Editing a minibinder against a Flavobacterium NlpE N-terminal domain-containing protein

The starting design is a 93-residue minibinder that rests its strands and loops against an NlpE N-terminal domain-containing protein from Flavobacterium. All structures and binding outcomes here are computed, not measured.

Target sequence, possibly one domain of the protein: MKTLVALMAVACLASQEVKLEGKYRIEFEKKYQQQTYQITFQGDVYTKRWPDAVTSKGKIKYEKYTAILRKDMEEDPVEIDLRDVGKDTIHFSTRSKRDQSKVVNRGLLIRVK

Starting binder: DEVRLFSYEVGEPPIVSRGVTFYVDEDDENRLYIEVDGEVYPRSVDLEELLESDDYVLYRFDKENGDELRVYMWAFEDEDGDPVVNARVVERR

Computed backbone of the complex, before any changes:
């Protein structure tokens, strides 16, 4: 009984240790920097803030190596590389909502101090 | 304000996403019209001009109910070289 509970507790802790936290600015590869935004991660919620001060919120979906940002099925999902968590720059890619094997764009989350 | 993000992969069947879609002109595949909440707005968009630009185009419209729409549009080629048009639609009362 105790051994099984301990194993489950360890598994739960390991699955919860990698979390996005803090504030980042988005830097797209190529020409898309004019449509950049800042993004704040707090708990399981992300908040995008655009230069015109408009915001958008959603829930973060955590997978083993990837966090997925997608407010609903009508958005192109943003996939964030959790292996970069803790670094000043974190890689992301945006996938097509119609064909998620297709990459729409790529970029970096850059930590804002 | 209410924000809607829309992405249209040129050459695919248009879909309505959060009340937003593009219609392709029957006679000119580079000319797109935007529809928001069932209303087709008369300003057309030239796809080749968007793809050549480093910037977005901002259109402002008044809905029949008096609300303002701001539509930021830009285009790029994805990783496969296929054209994509993005829009960020902001509605203000």
């Amino acid at each position: 009984m105790k051994t099984l509970v301990a194993l489950m507790a360890v598994a739960c802790l390991a699955s919860q240790e990698v979390k996005l936290e803090g504030k980042y600015r988005i830097e797209f590869e190529k020409k898309y920097q004019q449509q950049t935004y800042q993004i704040t991660f707090q708990g399981d919620v992300y908040t995008k803030r655009w230069p015109d001060a408009v915001t958008s919120k959603g829930k973060i979906k955590y997978e083993k190596y990837t966090a997925i940002l997608r407010k609903d099925m009508e958005e192109d999902p943003v996939e964030i590389d959790l292996r970069d968590v803790g670094k000043d720059t974190i890689h992301f890619s945006t996938r097509s909502k119609r064909d998620q094997s297709k990459v729409v764009n790529r970029g970096l989350l850059i930590r804002v101090k | 304000d209410e924000v809607r993000l829309f992405s249209y992969e040129v050459g695919e069947p248009p879909i309505v996403s959060r009340g937003v879609t593009f219609y392709v002109d029957e006679d000119d595949e580079n000319r797109l019209y935007i529809e928001v909440d069932g209303e087709v707005y008369p300003r057309s968009v030239d796809l080749e001009e968007l793809l050549e630009s480093d910037d977005y185009v901002l259109y402002r419209f008044d809905k029949e109910n008096g609300d303002e729409l701001r539509v930021y549009m830009w285009a790029f080629e994805d990783e496969d070289g296929d054209p994509v048009v993005n829009a960020r639609v902001v509605e203000r009362r």

On the binder's first strand, Leu5 lies against target Trp50, and Ser7 hydrogen-bonds to target Asp76 and Lys97. Binder Tyr72 and Arg88, on the seventh and eighth strands, both engage target Asp52. Binder Phe76 meets target Tyr32 and Val104, while binder Glu79 pairs with target Arg106. Each mutant is made from, and compared with, the best design so far, called the current lead. Edits are always in the binder.

With aspartate in place of Ser7 and alanine in place of Pro13, does the binder bind more or less avidly?

Prediction: less avidly, it seems. In the lead, Ser7 bonds to target Asp76, and loop residue Pro13 has a backbone hydrogen bond with target Arg98. The mutant cannot be placed reliably, but a new negative charge beside target Asp76 is a plausible liability.

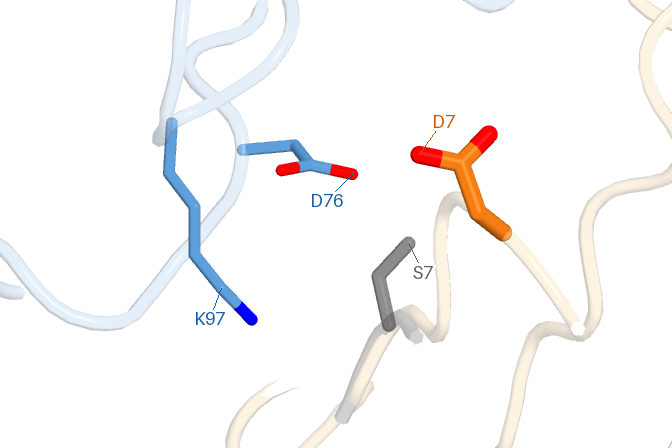
Aspartate in place of Ser7, overlaid on the lead's pose, with the old side chain gray, the new one orange and target Asp76 and Lys97 blue. Only one of the repeated predictions is pictured each time, with dashes for its possible hydrogen bonds; some don't hold up in repeat predictions, and the text doesn't count them.

What's the verdict on phenylalanine in place of Leu50, histidine in place of Ala75 and tyrosine in place of Phe76?

Prediction: neutral, so the lead stays. Tyr76 adds hydrogen bonds to target Gln34 and Asn105, His75 grazes target Gln33, and helix position 50 still makes no lasting contact. Binder Ser17 and Arg18 lose bonds to target Glu74, perhaps cancelling the gain.

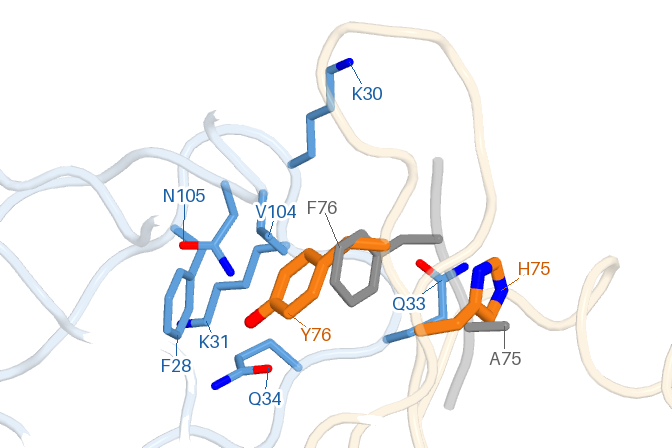
Tyrosine in place of Phe76 and histidine in place of Ala75, with target Gln33, Gln34, Val104 and Asn105.

Are proline in place of Leu5, valine in place of Glu79 and glycine in place of Asp82 favourable or unfavourable?

Prediction: unfavourable, and no dependable pose emerges. Proline may distort the first strand, and valine cannot keep Glu79's salt bridge to target Arg106. Asp82 only brushes target Lys102 in the lead.

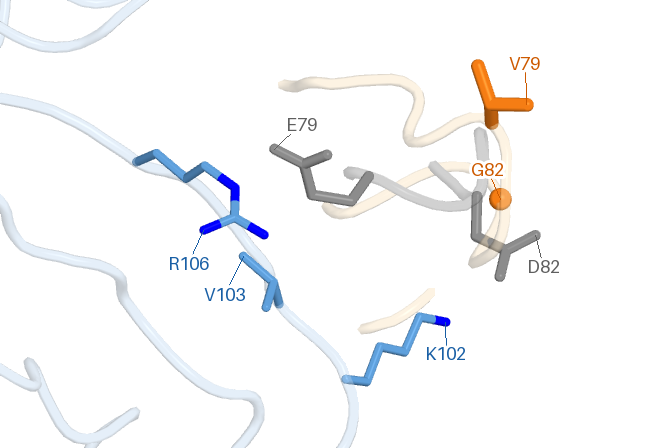
Valine in place of Glu79 and glycine in place of Asp82, overlaid on the lead's pose, with target Lys102, Val103 and Arg106.

Is the mutant with glutamate in place of Asp1 and tyrosine in place of Arg88 stronger or weaker than the current lead?

Prediction: weaker, with its placement uncertain. Asp1 hardly meets the target, whereas Arg88 lies against target Trp50 and pairs with target Asp52. Losing that positive charge is the likelier cause.

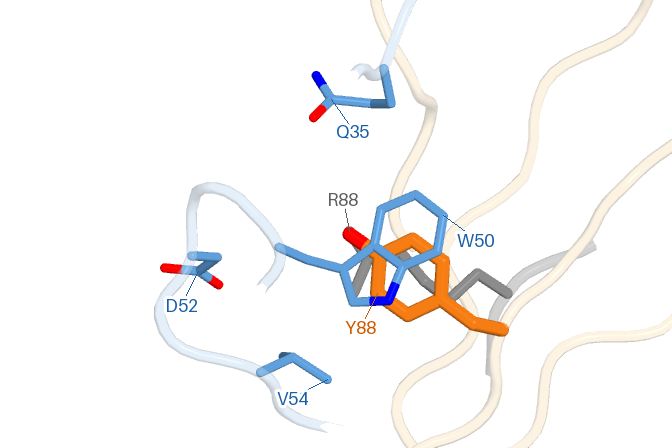
Tyrosine in place of Arg88, with target Trp50 and Asp52.

Do glutamate in place of Asp55, phenylalanine in place of Tyr72 and glutamine in place of Arg88 help or harm binding?

Prediction: they harm it. Loop residue Asp55 only skims target Gln34 in the lead, but the other edits remove a hydroxyl and a charge that both hold target Asp52. That may explain the result, though there is no trustworthy pose to inspect.

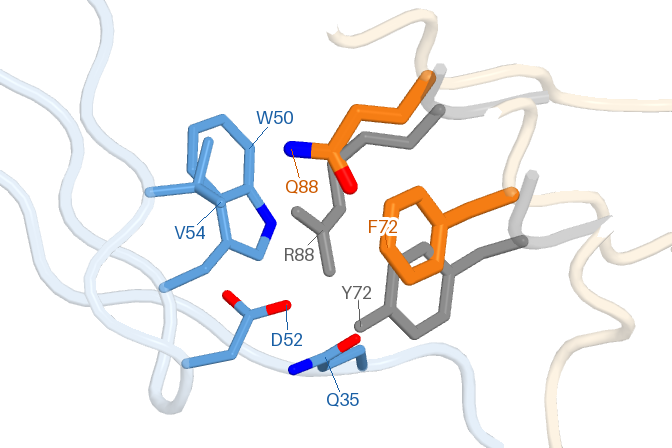
Glutamine in place of Arg88 and phenylalanine in place of Tyr72, with target Gln35, Trp50 and Asp52.

How does the mutant with glutamate in place of Tyr8, tyrosine in place of Pro13 and aspartate in place of Ser53 rank?

Prediction: below the current lead, with no settled pose. Of the original residues, only Pro13 has a steady contact, with target Arg98, so the contacts offer little explanation.

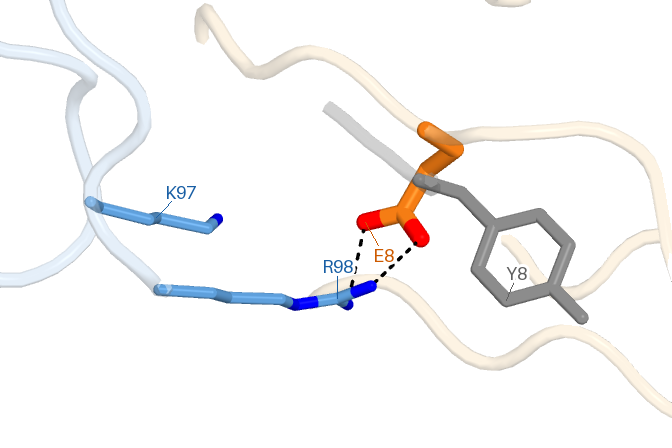
Glutamate in place of Tyr8, with target Lys97 and Arg98.

With isoleucine in place of Ser17 and threonine in place of Asp55, is binding more or less avid?

Prediction: far more avid, it seems, and this mutant becomes the current lead. On the second strand, Ile17 rests against target Glu74 without serine's hydrogen bond. Thr55, like the aspartate, only grazes target Gln34.

Elsewhere, binder Arg4 takes over the salt bridge to target Asp72 from binder Arg18, which no longer sits near the like charge of target Lys71. Better charge pairing may drive the gain, but neither edit can be credited alone.

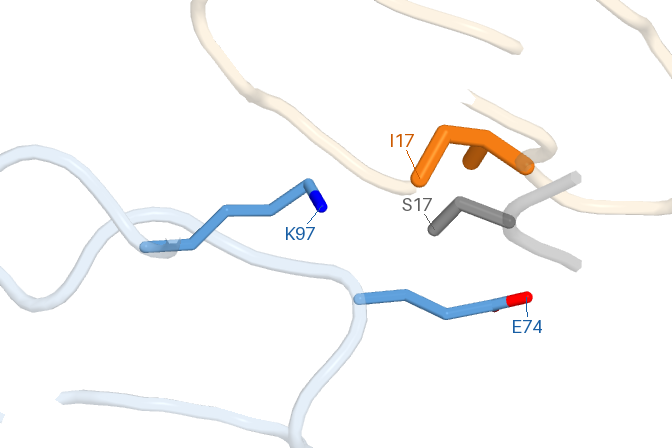
Isoleucine in place of Ser17, with target Glu74 and Lys97.

What's the verdict on glutamine in place of Phe6 and asparagine in place of both Trp74 and Phe76?

Prediction: very unfavourable, with much weaker binding and no reliable pose. In the lead, Phe6 makes only glancing contacts, but Trp74 lies against target Gln35, and Phe76 against target Lys30, Lys31, Val104 and Asn105. Small polar side chains probably cannot cover the same surface.

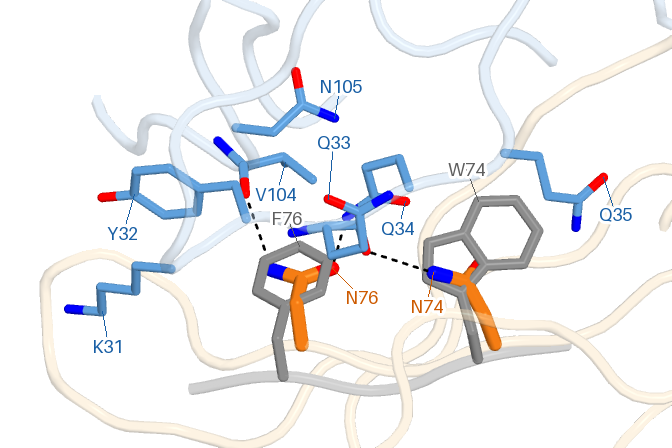
Asparagine in place of Trp74 and Phe76, with target Lys31, Gln35, Val104 and Asn105.

Are methionine in place of Tyr8 and leucine in place of Phe76 favourable or unfavourable?

Prediction: unfavourable. Met8 gives up a faint contact with target Arg98. Leu76 keeps only target Lys30 from among phenylalanine's partners, and binder Leu50, Leu51 and Ser53 lose backbone hydrogen bonds with target Lys31. In this pose, leucine may fill the space less well.

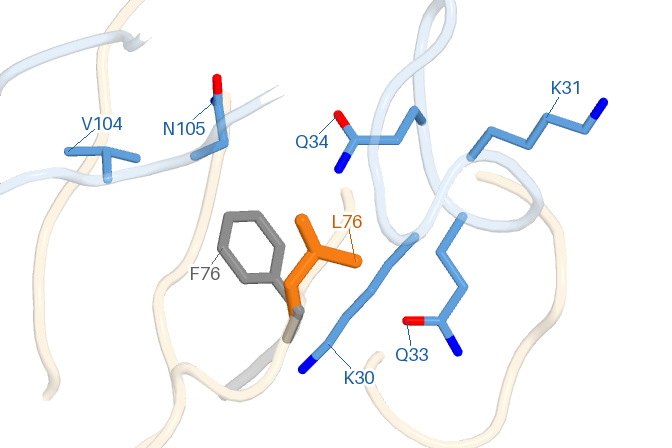
Leucine in place of Phe76, with target Lys30, Lys31, Val104 and Asn105.

Is the mutant with glutamine in place of Arg4 and aspartate in place of Glu12 a stronger or weaker binder?

Prediction: much weaker. Arg4, on the first strand, forms salt bridges with target Asp72 and Glu74, while neutral Gln4 manages only a hydrogen bond to that aspartate. Loop residue Asp12 gains a salt bridge to target Arg98, apparently too little compensation.

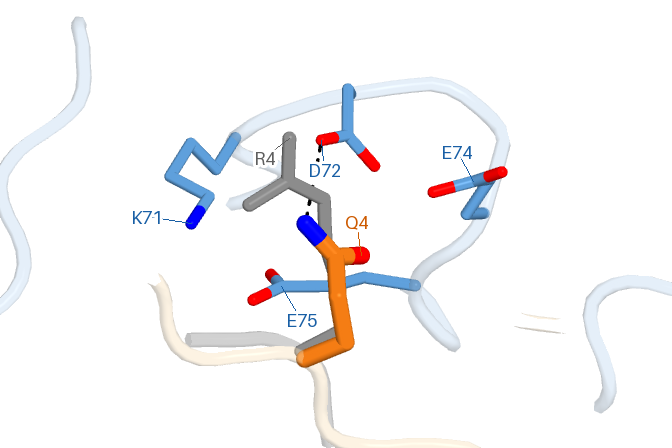
Glutamine in place of Arg4, with target Lys71, Asp72, Glu74 and Glu75.

Do alanine in place of Phe6 and proline in place of Ile15 help or harm?

Prediction: they harm binding greatly. Ala6 loses phenylalanine's light contacts, and Pro15 touches target Lys97 but no longer target Arg98. Binder Arg4 also parts from target Asp72. Proline lacks a backbone NH and may unsettle the second strand.

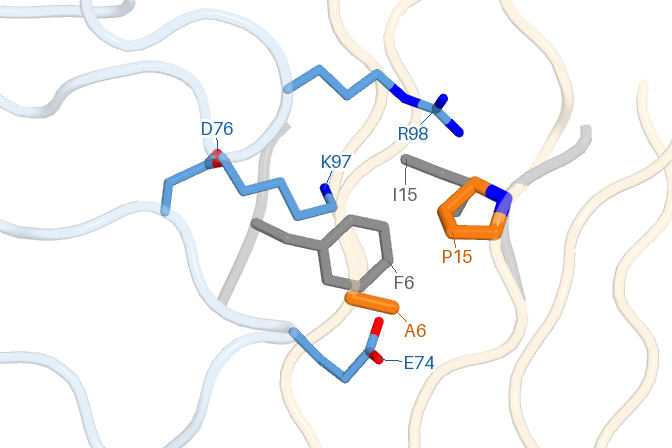
Proline in place of Ile15 and alanine in place of Phe6, with target Glu74, Asp76, Lys97 and Arg98.

Where does the mutant with methionine in place of both Leu5 and Arg88 rank?

Prediction: below the current lead. Met5 preserves the backbone bonds with target Glu75 and Asp76, and both methionines touch target Trp50. Met88, however, loses the salt bridge to target Asp52 and the hydrogen bond to target Gln35, suggesting that nonpolar contact alone is insufficient there.

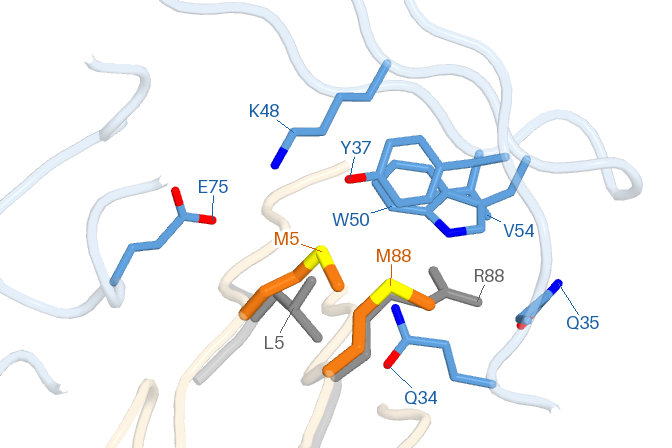
Methionine in place of Leu5 and Arg88, with target Gln35, Trp50 and Glu75.

With tryptophan in place of Tyr72 and lysine in place of Glu79, does the binder bind more or less avidly?

Prediction: far less avidly, it seems. Trp72 still meets target Gln35 but drops the hydrogen bond to target Asp52. Lys79 makes no steady contact where glutamate pairs with the positive target Arg106. Either loss could matter.

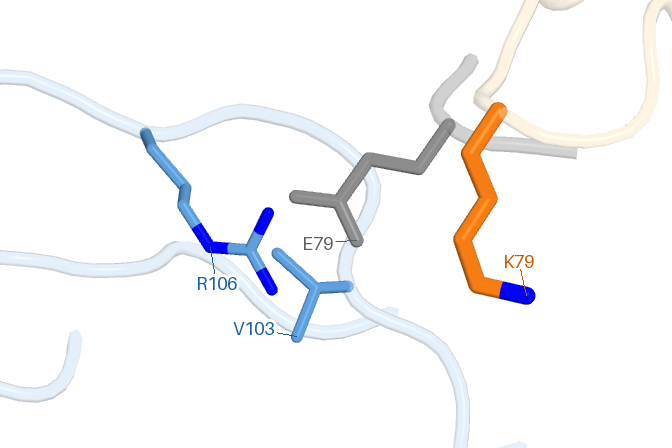
Lysine in place of Glu79, with target Val103 and Arg106.

What's the verdict on lysine in place of Leu5 and aspartate in place of Tyr8?

Prediction: strongly unfavourable, with no convincing pose. In the lead, Leu5 makes backbone bonds with target Glu75 and Asp76, and Tyr8 brushes target Arg98. Charging both positions might disturb the strand, but the contacts leave the cause open.

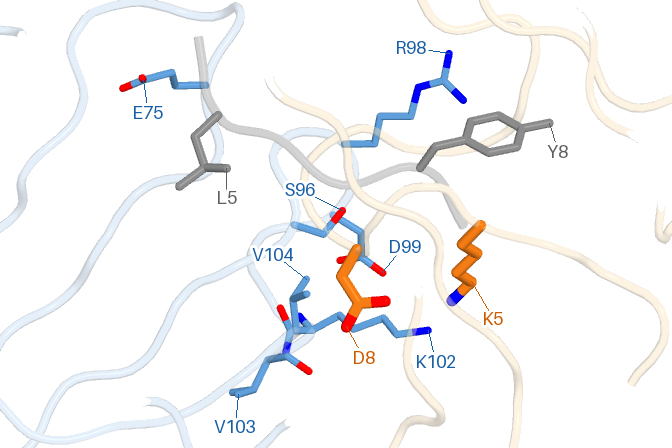
Lysine in place of Leu5 and aspartate in place of Tyr8, overlaid on the lead's pose, with target Glu75, Ser96 and Arg98.

Are serine in place of Ile17, leucine in place of Phe76 and lysine in place of Asn86 favourable or unfavourable?

Prediction: favourable, and all three edits pass into the new lead. On the eighth strand, Lys86 forms a salt bridge with target Asp76, which asparagine scarcely reaches. Ser17 regains its hydrogen bond to target Glu74. The pose shifts: Leu76 lies against target Tyr32 and Val104, binder Leu5 returns to target Trp50, and binder Arg4 leaves target Asp72.

The new charge pair is a plausible contributor, though it is not tested alone. Leu76 also appears in an earlier losing mutant, so its value may depend on the pose and accompanying edits.

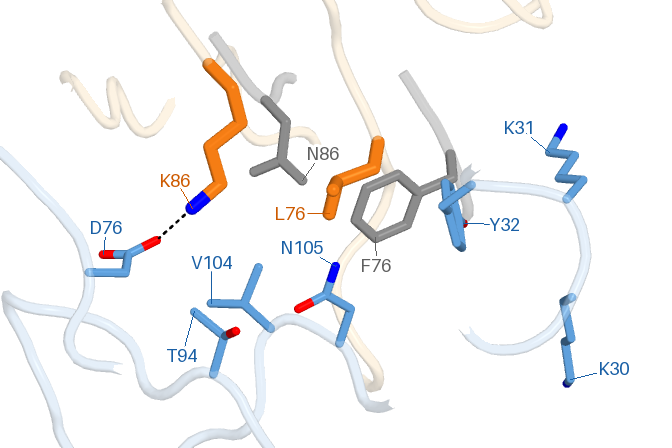
Leucine in place of Phe76 and lysine in place of Asn86, with target Tyr32, Asp76 and Val104.

Is the mutant with threonine in place of Ser7 and lysine in place of both Glu12 and Arg88 stronger or weaker?

Prediction: much weaker. Ser7 hydrogen-bonds with target Glu74, Asp76 and Lys97, whereas Thr7 makes only faint contact. Lys12 loses the salt bridge to target Lys97. Lys88 keeps arginine's contacts, which points suspicion toward the other two edits.

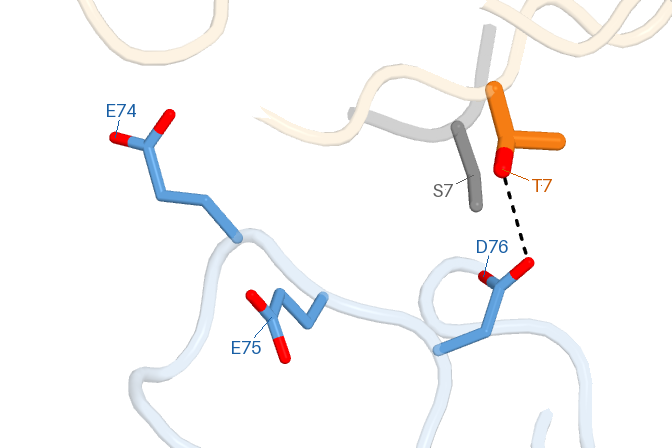
Threonine in place of Ser7, with target Glu74, Glu75 and Asp76.

Do threonine in place of Ser7 and glutamine in place of Tyr56 help or harm?

Prediction: they harm binding greatly. Thr7 retains bonds to target Asp76 and Lys97 but loses those to the target backbone at Glu74 and Asp76. Its extra methyl group may crowd this spot. In a binder loop, Gln56 trades tyrosine's packing against target Gln35 for hydrogen bonds to target Gln34 and Gln35, which could also carry a cost.

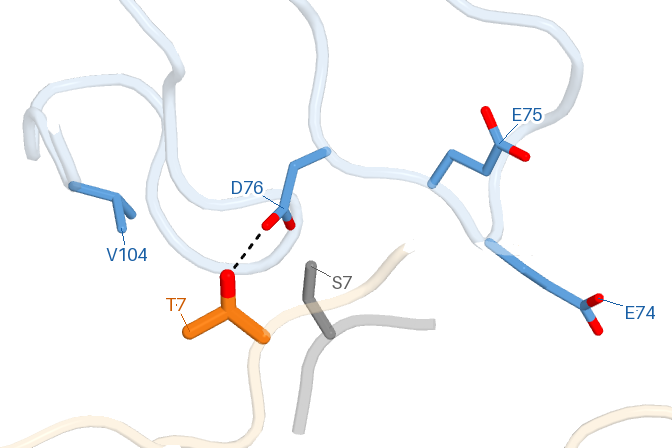
Threonine in place of Ser7, with target Glu74, Asp76 and Val104.

The best design overall carries threonine in place of Asp55, leucine in place of Phe76 and lysine in place of Asn86, with Ser17 restored. It is predicted to bind far better than the start, with a confidently modelled interface.

Final binder: DEVRLFSYEVGEPPIVSRGVTFYVDEDDENRLYIEVDGEVYPRSVDLEELLESDTYVLYRFDKENGDELRVYMWALEDEDGDPVVKARVVERR

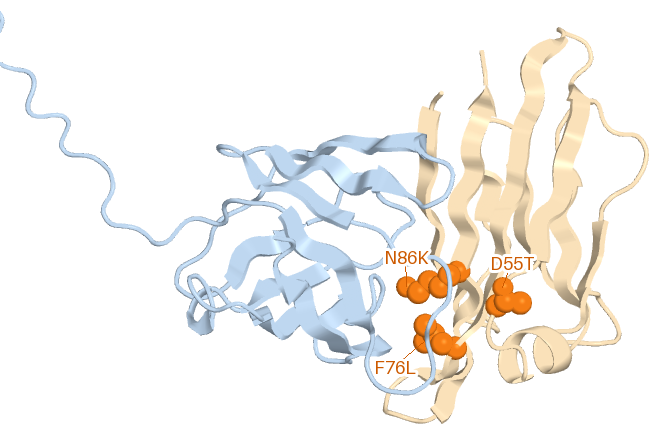
The final complex, with the target pale blue, the binder pale orange and side chains that differ from the start as orange spheres.

What does this target want? Every mutant combines edits, so preferences at single positions are inferences. The predictions favour a first strand lying close along target Glu74 to Asp76, with a small hydroxyl-bearing serine at binder position 7 and a nonpolar leucine at position 5 against target Trp50.

They also favour matched charges and hydrogen bonds: binder Arg88 and Tyr72 at target Asp52, binder Lys86 at target Asp76, binder Glu79 at target Arg106, and binder Glu9 and Glu12 at target Arg98 and Lys97. Aromatic binder residues at 56 and 74 cover target Gln35, and a sizeable hydrophobic side chain at binder position 76 suits target Tyr32 and Val104.

The predictions argue against prolines in the contacting strands, threonine or aspartate at binder position 7, small polar replacements for the packing aromatics, and neutralising or reversing a paired charge.